# Shaping a nanobody against Amoebiasin-1

The target is the putative Amoebiasin-1 of Entamoeba invadens.

Target sequence: MSLTEKNNGQTIQMTFGQKQKITLNGNPTTGYSWMVIESTGVTADIDYVQDPCEPGMCGVPGTYTITLTATQRGEGQIVLAYKRAWETKAPASKFSLKLSIL

Starting nanobody, numbered sequentially along the chain like the target: QVQLVESGGGLVQAGGSLRLSCAASGFGGRILLAHWYRQAPGKEREWVAAIMLGSGSIHYADSVKGRFTISRDNAKNTVYLQMNSLKPEDTAVYYCNVLIQDEDGYLRMYWGQGTQVTVSS

Predicted complex (target, then binder):
Amino acid sequence: MSLTEKNNGQTIQMTFGQKQKITLNGNPTTGYSWMVIESTGVTADIDYVQDPCEPGMCGVPGTYTITLTATQRGEGQIVLAYKRAWETKAPASKFSLKLSIL
Amino acid sequence: QVQLVESGGGLVQAGGSLRLSCAASGFGGRILLAHWYRQAPGKEREWVAAIMLGSGSIHYADSVKGRFTISRDNAKNTVYLQMNSLKPEDTAVYYCNVLIQDEDGYLRMYWGQGTQVTVSS
């Protein structure tokens, strides 16, 4: 099951080697993207696909899929930020999870 | 269908140079935005450089500014990273990441497989 913005700040249980998907909205044409700020006990793969649309009605925002893979047992964390990579100001949005990896 | 292939990595002495290439094929559209990232063993993936192909704007991480140059060849759908004055700290797998707009206008992000850069002292 994919986690969403509604799960922001939650503690999630994983088992070693488990994959967990997170789905967050975004629009990369402006240079913004979801980026990993901190990860402990997991690795993250980030992908983007534009949301499905009717022919001739495209141009809507798309979906970032972040796939976590649990790599270390114990207490873990993932912190994601929606920002332009080159800007140092506060990110437009944040998403985090605390992880219990068995 | 879309293939994204990094090349140009290798072993180089400190102070040396390498040029990385990221060649995109298998689509009938264009690259809108390209990034280079790198990941050293045991570390988080780190952003290195970006080019917005429409506006031509170019950005670098502070750690590489003045030493690395991102560029493109739109006719070849290829993005480059010229890396000069290399340091052992630059040792990492380098990944390109591109936002592609296909013939129908749909957008999708792609990652390359990575190319190893090793800088020895």

All structures and outcomes here are computed predictions, and none has been tested in the laboratory.

## Around the target's Pro28 and Trp86 loops

The first trial, Leu99Phe in the nanobody's CDR3, leaves predicted binding unchanged. Leu99 rests against the target's Pro28, Thr29 and Tyr48, and phenylalanine keeps Pro28 and Tyr48 but lets go of Thr29. Elsewhere, the binder's Met52 gains contact with target Gly31 and its Leu107 with Tyr48, while its Glu44 loses a hydrogen bond to the backbone of target Ser39. Either hydrophobic side chain seems able to cover this patch. The starting design remains the incumbent, the best design so far and the one on which the next mutation is made.

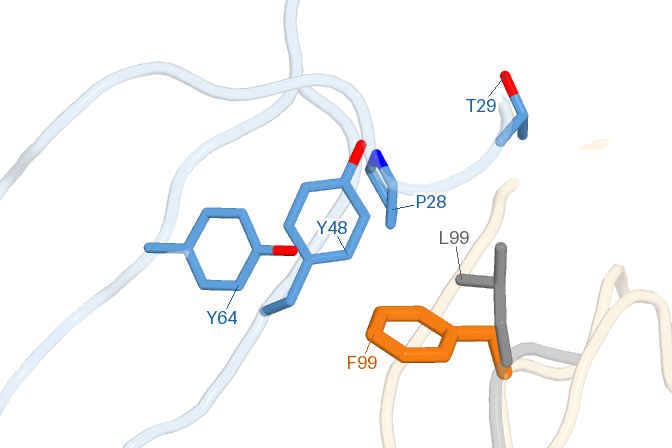
Leu99Phe beside target Pro28, Thr29, Tyr48 and Tyr64, with the old side chain in gray, the new one in orange and the target's residues in blue. Each close-up shows one of several predicted models, with close polar atoms joined by dashes; the text counts only contacts that most of the models share.

Ala50Gly, in CDR2, is predicted to be tolerated. The alanine methyl group touches the target's Trp86, whereas glycine has no lasting contact with the target. That small hydrophobic contact apparently contributes little, perhaps because the binder's Trp47, Met52 and His59 also surround Trp86. The incumbent keeps Ala50.

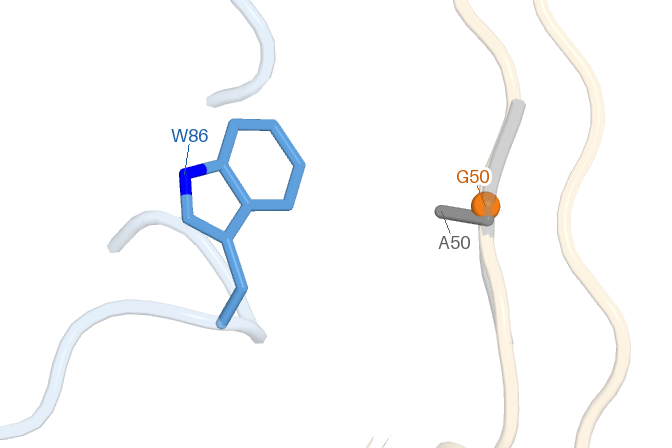
Ala50Gly next to the target's Trp86.

With Leu33Asn, in CDR1, predicted binding is improved. Leucine only grazes the target's Pro28 and Gly31, while asparagine forms a hydrogen bond to the backbone of Pro28. Loops often leave backbone carbonyls exposed, and an amide can donate to them where a hydrocarbon cannot. The gain plausibly comes from replacing a loose nonpolar contact with a directed polar one. The Asn33 design becomes the incumbent.

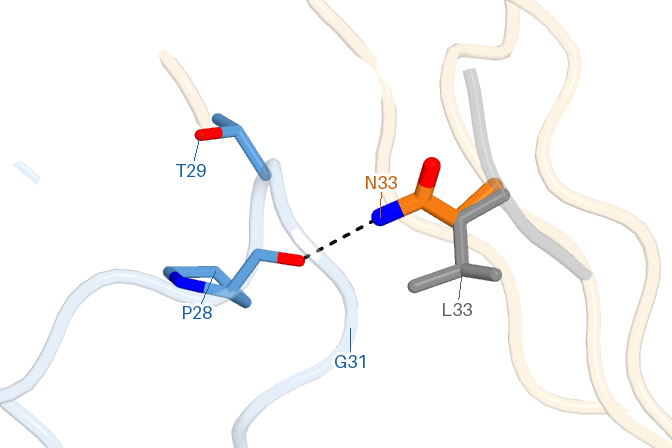
Leu33Asn with the target's Pro28, Thr29 and Gly31.

## The strand from Ile46 to Gln50

Leu107Thr, in CDR3, gives a better predicted binder. In the incumbent, Leu107 holds the target's Gln50 through a hydrogen bond between the two backbones, as in a β-sheet. Threonine preserves it, adds bonds from its own backbone and hydroxyl to the glutamine side chain, and sits snugly against that residue. A small hydroxyl-bearing side chain probably suits this polar neighbor better than leucine does. Thr107 joins Asn33 in the incumbent.

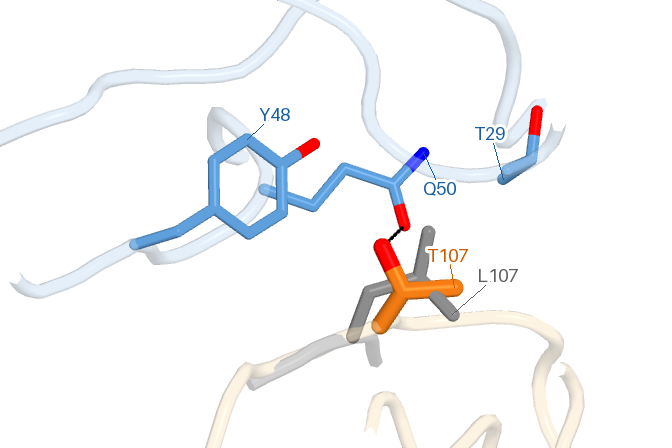
Leu107Thr with the target's Thr29, Tyr48 and Gln50.

At the next position, Arg108Gly is predicted to impair binding. Arginine lies against the target's Val49, a reminder that its long stem can act as a nonpolar surface, and glycine gives up this contact. The neighboring binder residue Met109 also leaves target Tyr64 and meets Asp47. Lost packing is a likely cause, and glycine's flexibility may also loosen a segment that has to pair with a strand. Arg108 stays.

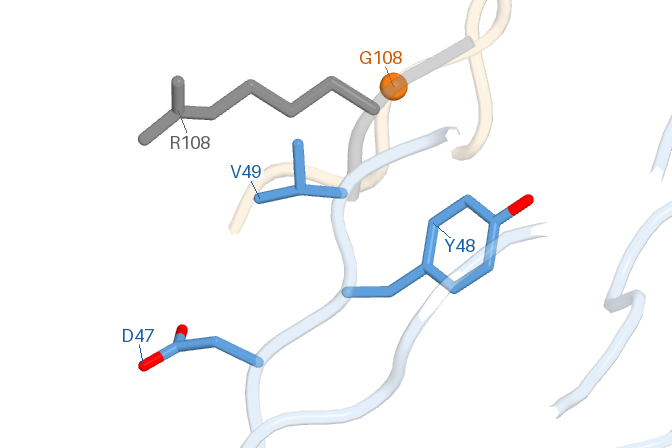
Arg108Gly alongside target Asp47, Tyr48 and Val49.

## CDR2 and the loops flanking the strand

Predicted binding is unchanged by His59Tyr in CDR2. Histidine and tyrosine both lean on the target's Trp86, and no other contact changes. One aromatic ring seems to serve as well as the other against the indole, and the tyrosine hydroxyl finds no partner on the target. The incumbent retains His59.

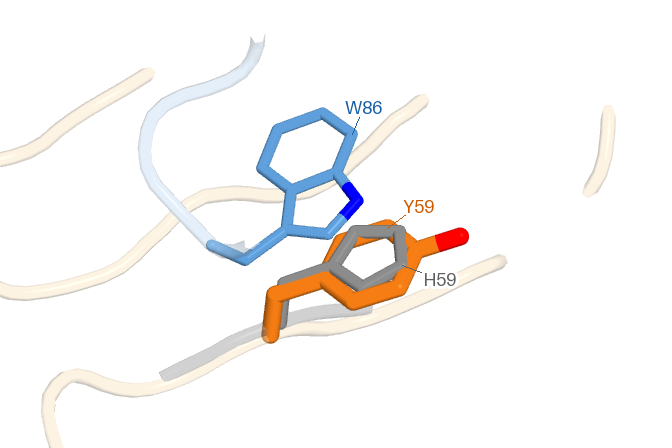
His59Tyr beside the target's Trp86.

Asp104Thr, in CDR3, is likewise predicted to be tolerated. Aspartate brushes the target loop at Pro55 and Gly56, and threonine brushes it at Gly56 and Cys58, while the binder's Met109 picks up a contact with target Asp47. With so slight a hold on the loop, the negative charge at this position appears to matter little. The mutation is not carried forward.

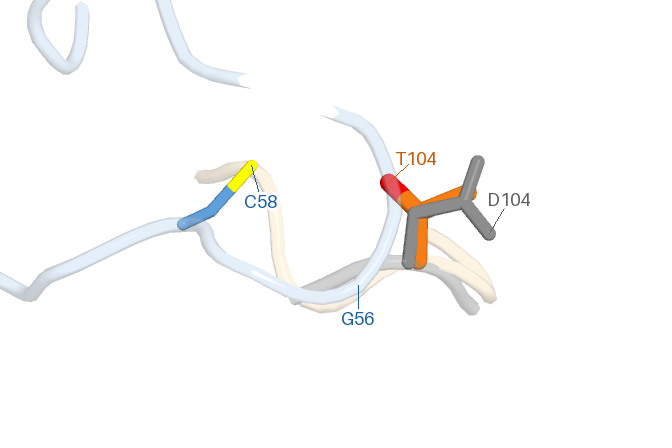
Asp104Thr near the target's Gly56 and Cys58.

Back in CDR2, Met52Phe makes neither a better nor a poorer predicted binder. Methionine spans the target's Gly31 and Trp86, and phenylalanine reaches the same residues, although the binder's Ala50 loses touch with Trp86. The space between these loops seems to accept a flexible chain or a rigid ring, with no reward for the extra bulk. Met52 is kept.

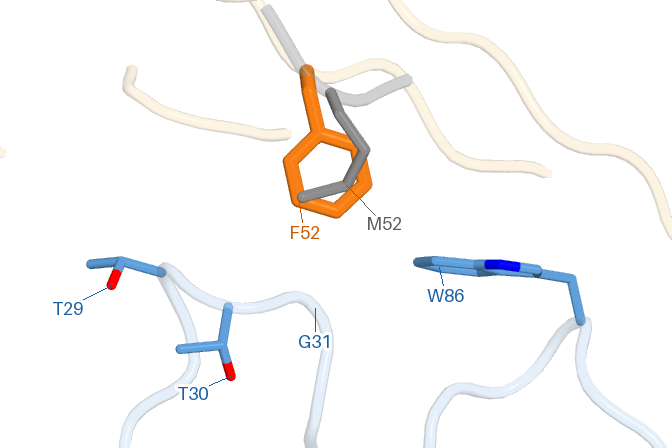
Met52Phe with target Thr29, Thr30, Gly31 and Trp86.

Tyr106Arg, in CDR3, is predicted to be advantageous. Tyrosine lies against the target's Cys53 and Cys58. Arginine instead runs along Pro52 and donates a hydrogen bond to the backbone of Gln50, at the end of the target strand. A flexible side chain with an aliphatic stem may fit here more easily than a broad aromatic ring, though this comparison cannot separate shape from hydrogen bonding. The incumbent now carries Leu33Asn/Tyr106Arg/Leu107Thr.

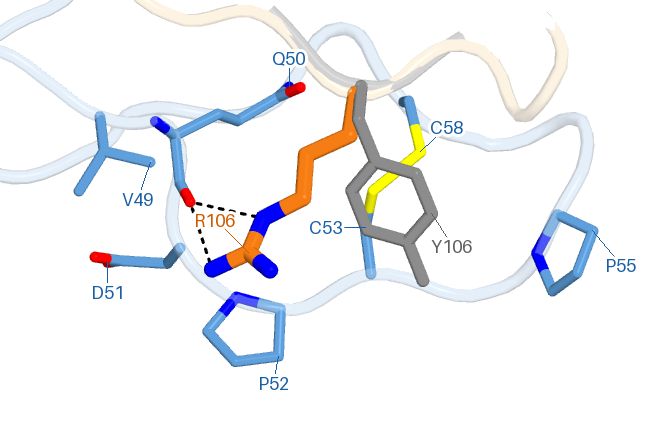
Tyr106Arg with target residues including Gln50, Pro52, Cys53 and Cys58.

Ser57Lys, in CDR2, has no appreciable effect on predicted binding. Neither serine nor lysine makes a persistent contact with the target, so the added length and positive charge have nothing to engage. The incumbent keeps Ser57.

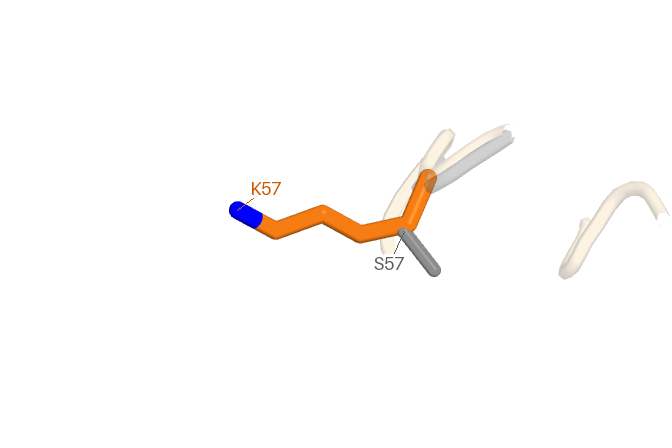
Ser57Lys, with no target residue near enough to be drawn.

## CDR3 along the target strand

Arg106Ile leaves predicted binding unchanged. Arginine's hydrogen bond to the target's Gln50 backbone and its contact with Pro52 both disappear, and isoleucine only skims Gln50 and Cys53. Meanwhile, the side-chain hydrogen bond from binder Thr107 to Gln50, absent from the incumbent's model, returns. Neither the charge nor the hydrogen bond of arginine therefore seems essential, which cautions against crediting them for its advantage over tyrosine. Arg106 remains in the incumbent.

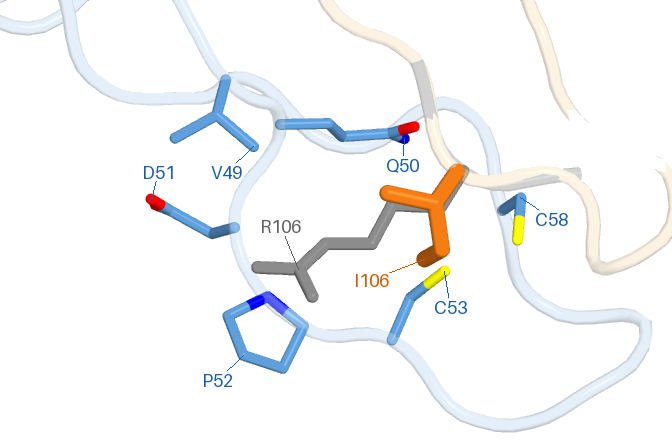
Arg106Ile with target residues including Gln50, Pro52 and Cys53.

The conservative mutation Arg108Lys is predicted to be tolerated. Lysine covers the target's Val49 as arginine does, and the binder's Thr107 again gains its side-chain bond to Gln50. Set beside the glycine result, this suggests that the position needs a side chain able to reach Val49, but not the guanidinium group in particular. Both residues are positive, so the role of charge remains untested. The incumbent is not replaced.

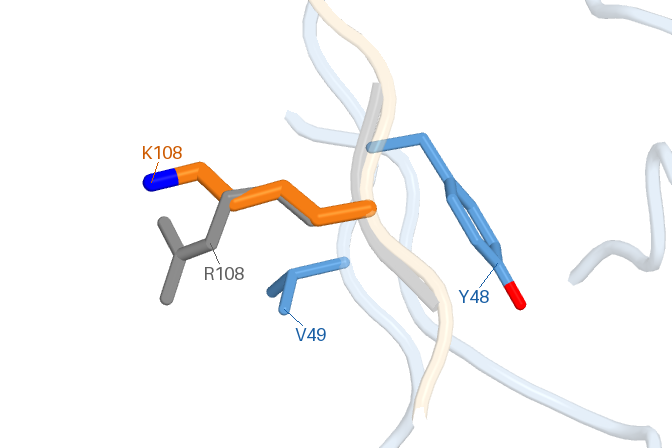
Arg108Lys beside the target's Tyr48 and Val49.

Arg106Asn gives a poorer predicted binder. Asparagine loses the bond to the target's Gln50 backbone and the contact with Pro52, keeping only marginal contact with Gln50, Cys53 and Cys58, while binder Thr107 regains its side-chain bond to Gln50. This pattern is nearly the same as with isoleucine, so the contacts do not explain the difference. One possibility is that the site favors aliphatic surface, which arginine and isoleucine offer and a short amide largely lacks. Arg106 is retained.

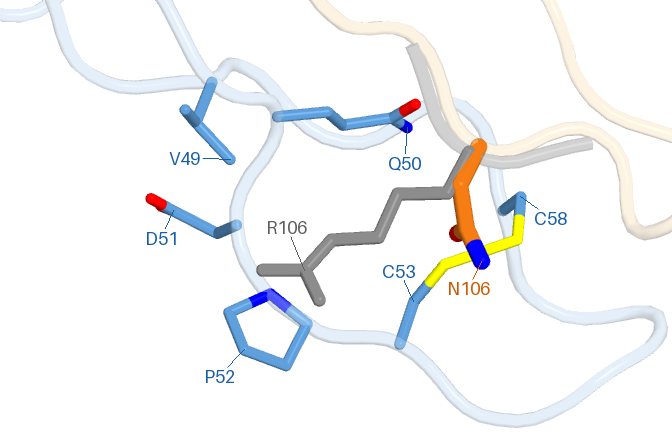
Arg106Asn with target residues including Gln50, Pro52, Cys53 and Cys58.

With Gln101Leu, also in CDR3, predicted binding is unchanged. Neither side chain settles against the target, and the only difference is that the binder's Thr107 makes closer contact with target Gln50. Added hydrophobicity is unlikely to help where there is no surface to bury it against. Gln101 stays.

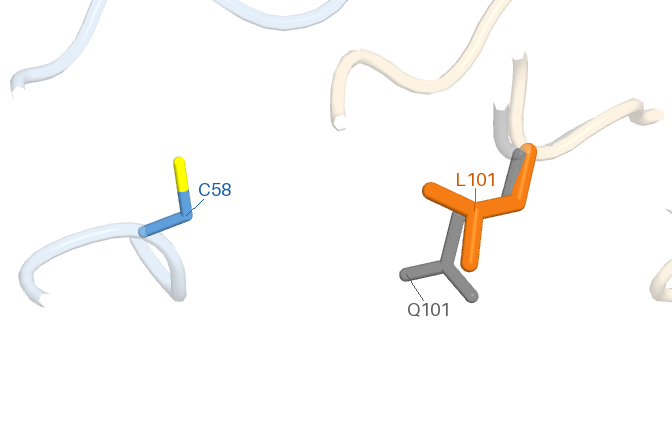
Gln101Leu with the target's Cys58.

Met109Arg is predicted to be severely damaging. Methionine pairs its backbone with that of the target's Tyr48 and nestles its side chain against Tyr48 and Tyr64. Arginine loses the pairing and the packing, making only glancing contact with Pro28, Asp47 and Tyr48. The disturbance spreads, as the binder's Glu44 loses its hydrogen bond to target Ser39, Met52 leaves Thr30, and Arg106 releases the Gln50 backbone.

New salt bridges form, from binder Arg106 to target Asp51 and from Arg108 to Asp47, but they do not make up for the losses. The likely lesson is that this aromatic site needs a nonpolar occupant, and that a charged one unseats the strand pairing. The incumbent keeps Met109.

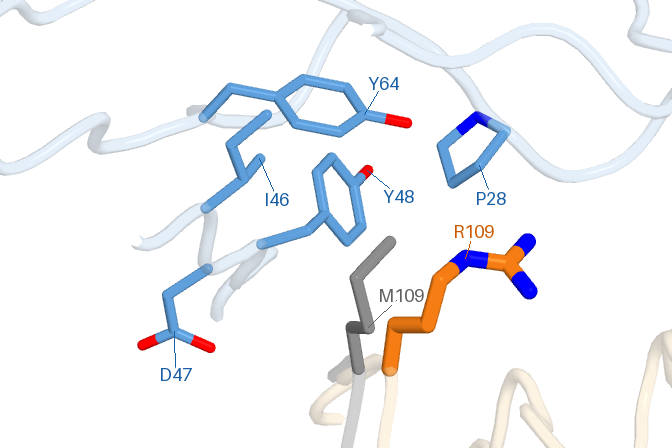
Met109Arg with target Pro28, Ile46, Asp47, Tyr48 and Tyr64.

Thr107Ser leaves predicted binding essentially unchanged. Serine preserves the hydrogen bonds from this position's backbone to the target's Gln50, and its hydroxyl also bonds to that residue. Threonine's methyl group thus appears dispensable. Since the hydroxyl bond comes and goes among the threonine models, small size and polarity may matter more than any particular bond. Thr107 is kept.

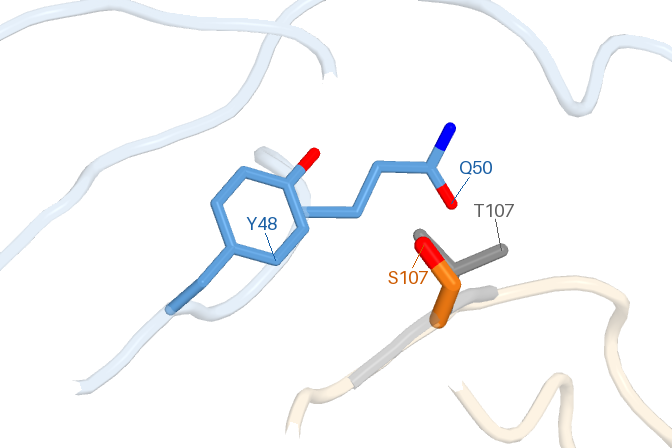
Thr107Ser beside the target's Tyr48 and Gln50.

## The assembled interface

The best design overall is Leu33Asn/Tyr106Arg/Leu107Thr. It is a far better predicted binder than the starting nanobody, and its interface is modelled with confidence.

Its sequence: QVQLVESGGGLVQAGGSLRLSCAASGFGGRILNAHWYRQAPGKEREWVAAIMLGSGSIHYADSVKGRFTISRDNAKNTVYLQMNSLKPEDTAVYYCNVLIQDEDGRTRMYWGQGTQVTVSS

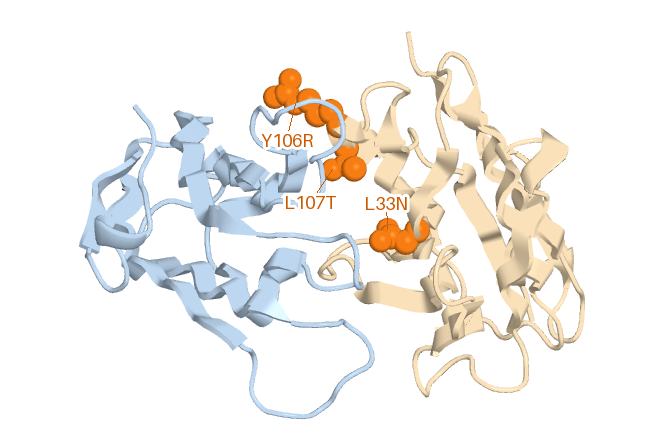
The whole complex, with the target in pale blue, the binder in pale orange and the side chains changed by Leu33Asn/Tyr106Arg/Leu107Thr as orange spheres.

The predictions favor a binder that pairs with the target's Ile46 to Gln50 strand. Binder positions 107 and 109 bond backbone to backbone with Gln50 and Tyr48, and framework Trp111 bonds to the backbone of Ile46. Along this stretch, the preferred side chains are a small hydroxyl-bearing one at 107, a long one such as arginine or lysine at 108 to cover Val49, and nonpolar methionine at 109 against Tyr48 and Tyr64. At 106, arginine does best, with isoleucine about equal.

On the target's loops, the predictions favor asparagine at binder position 33, which in the best design bonds to the backbone of both Pro28 and Thr29, and a hydrophobic residue at 99 against Pro28 and Tyr48. The target's Trp86 is enclosed by binder Trp47, Ala50, Met52 and His59, and the last three each tolerate the substitution tried. Framework Glu44 adds a hydrogen bond to target Ser39, while binder positions 57, 101 and 104 appear to offer little.

The choices to avoid, according to these predictions, are asparagine at 106, glycine at 108 and above all arginine at 109, where new salt bridges are a poor exchange for strand pairing and nonpolar packing.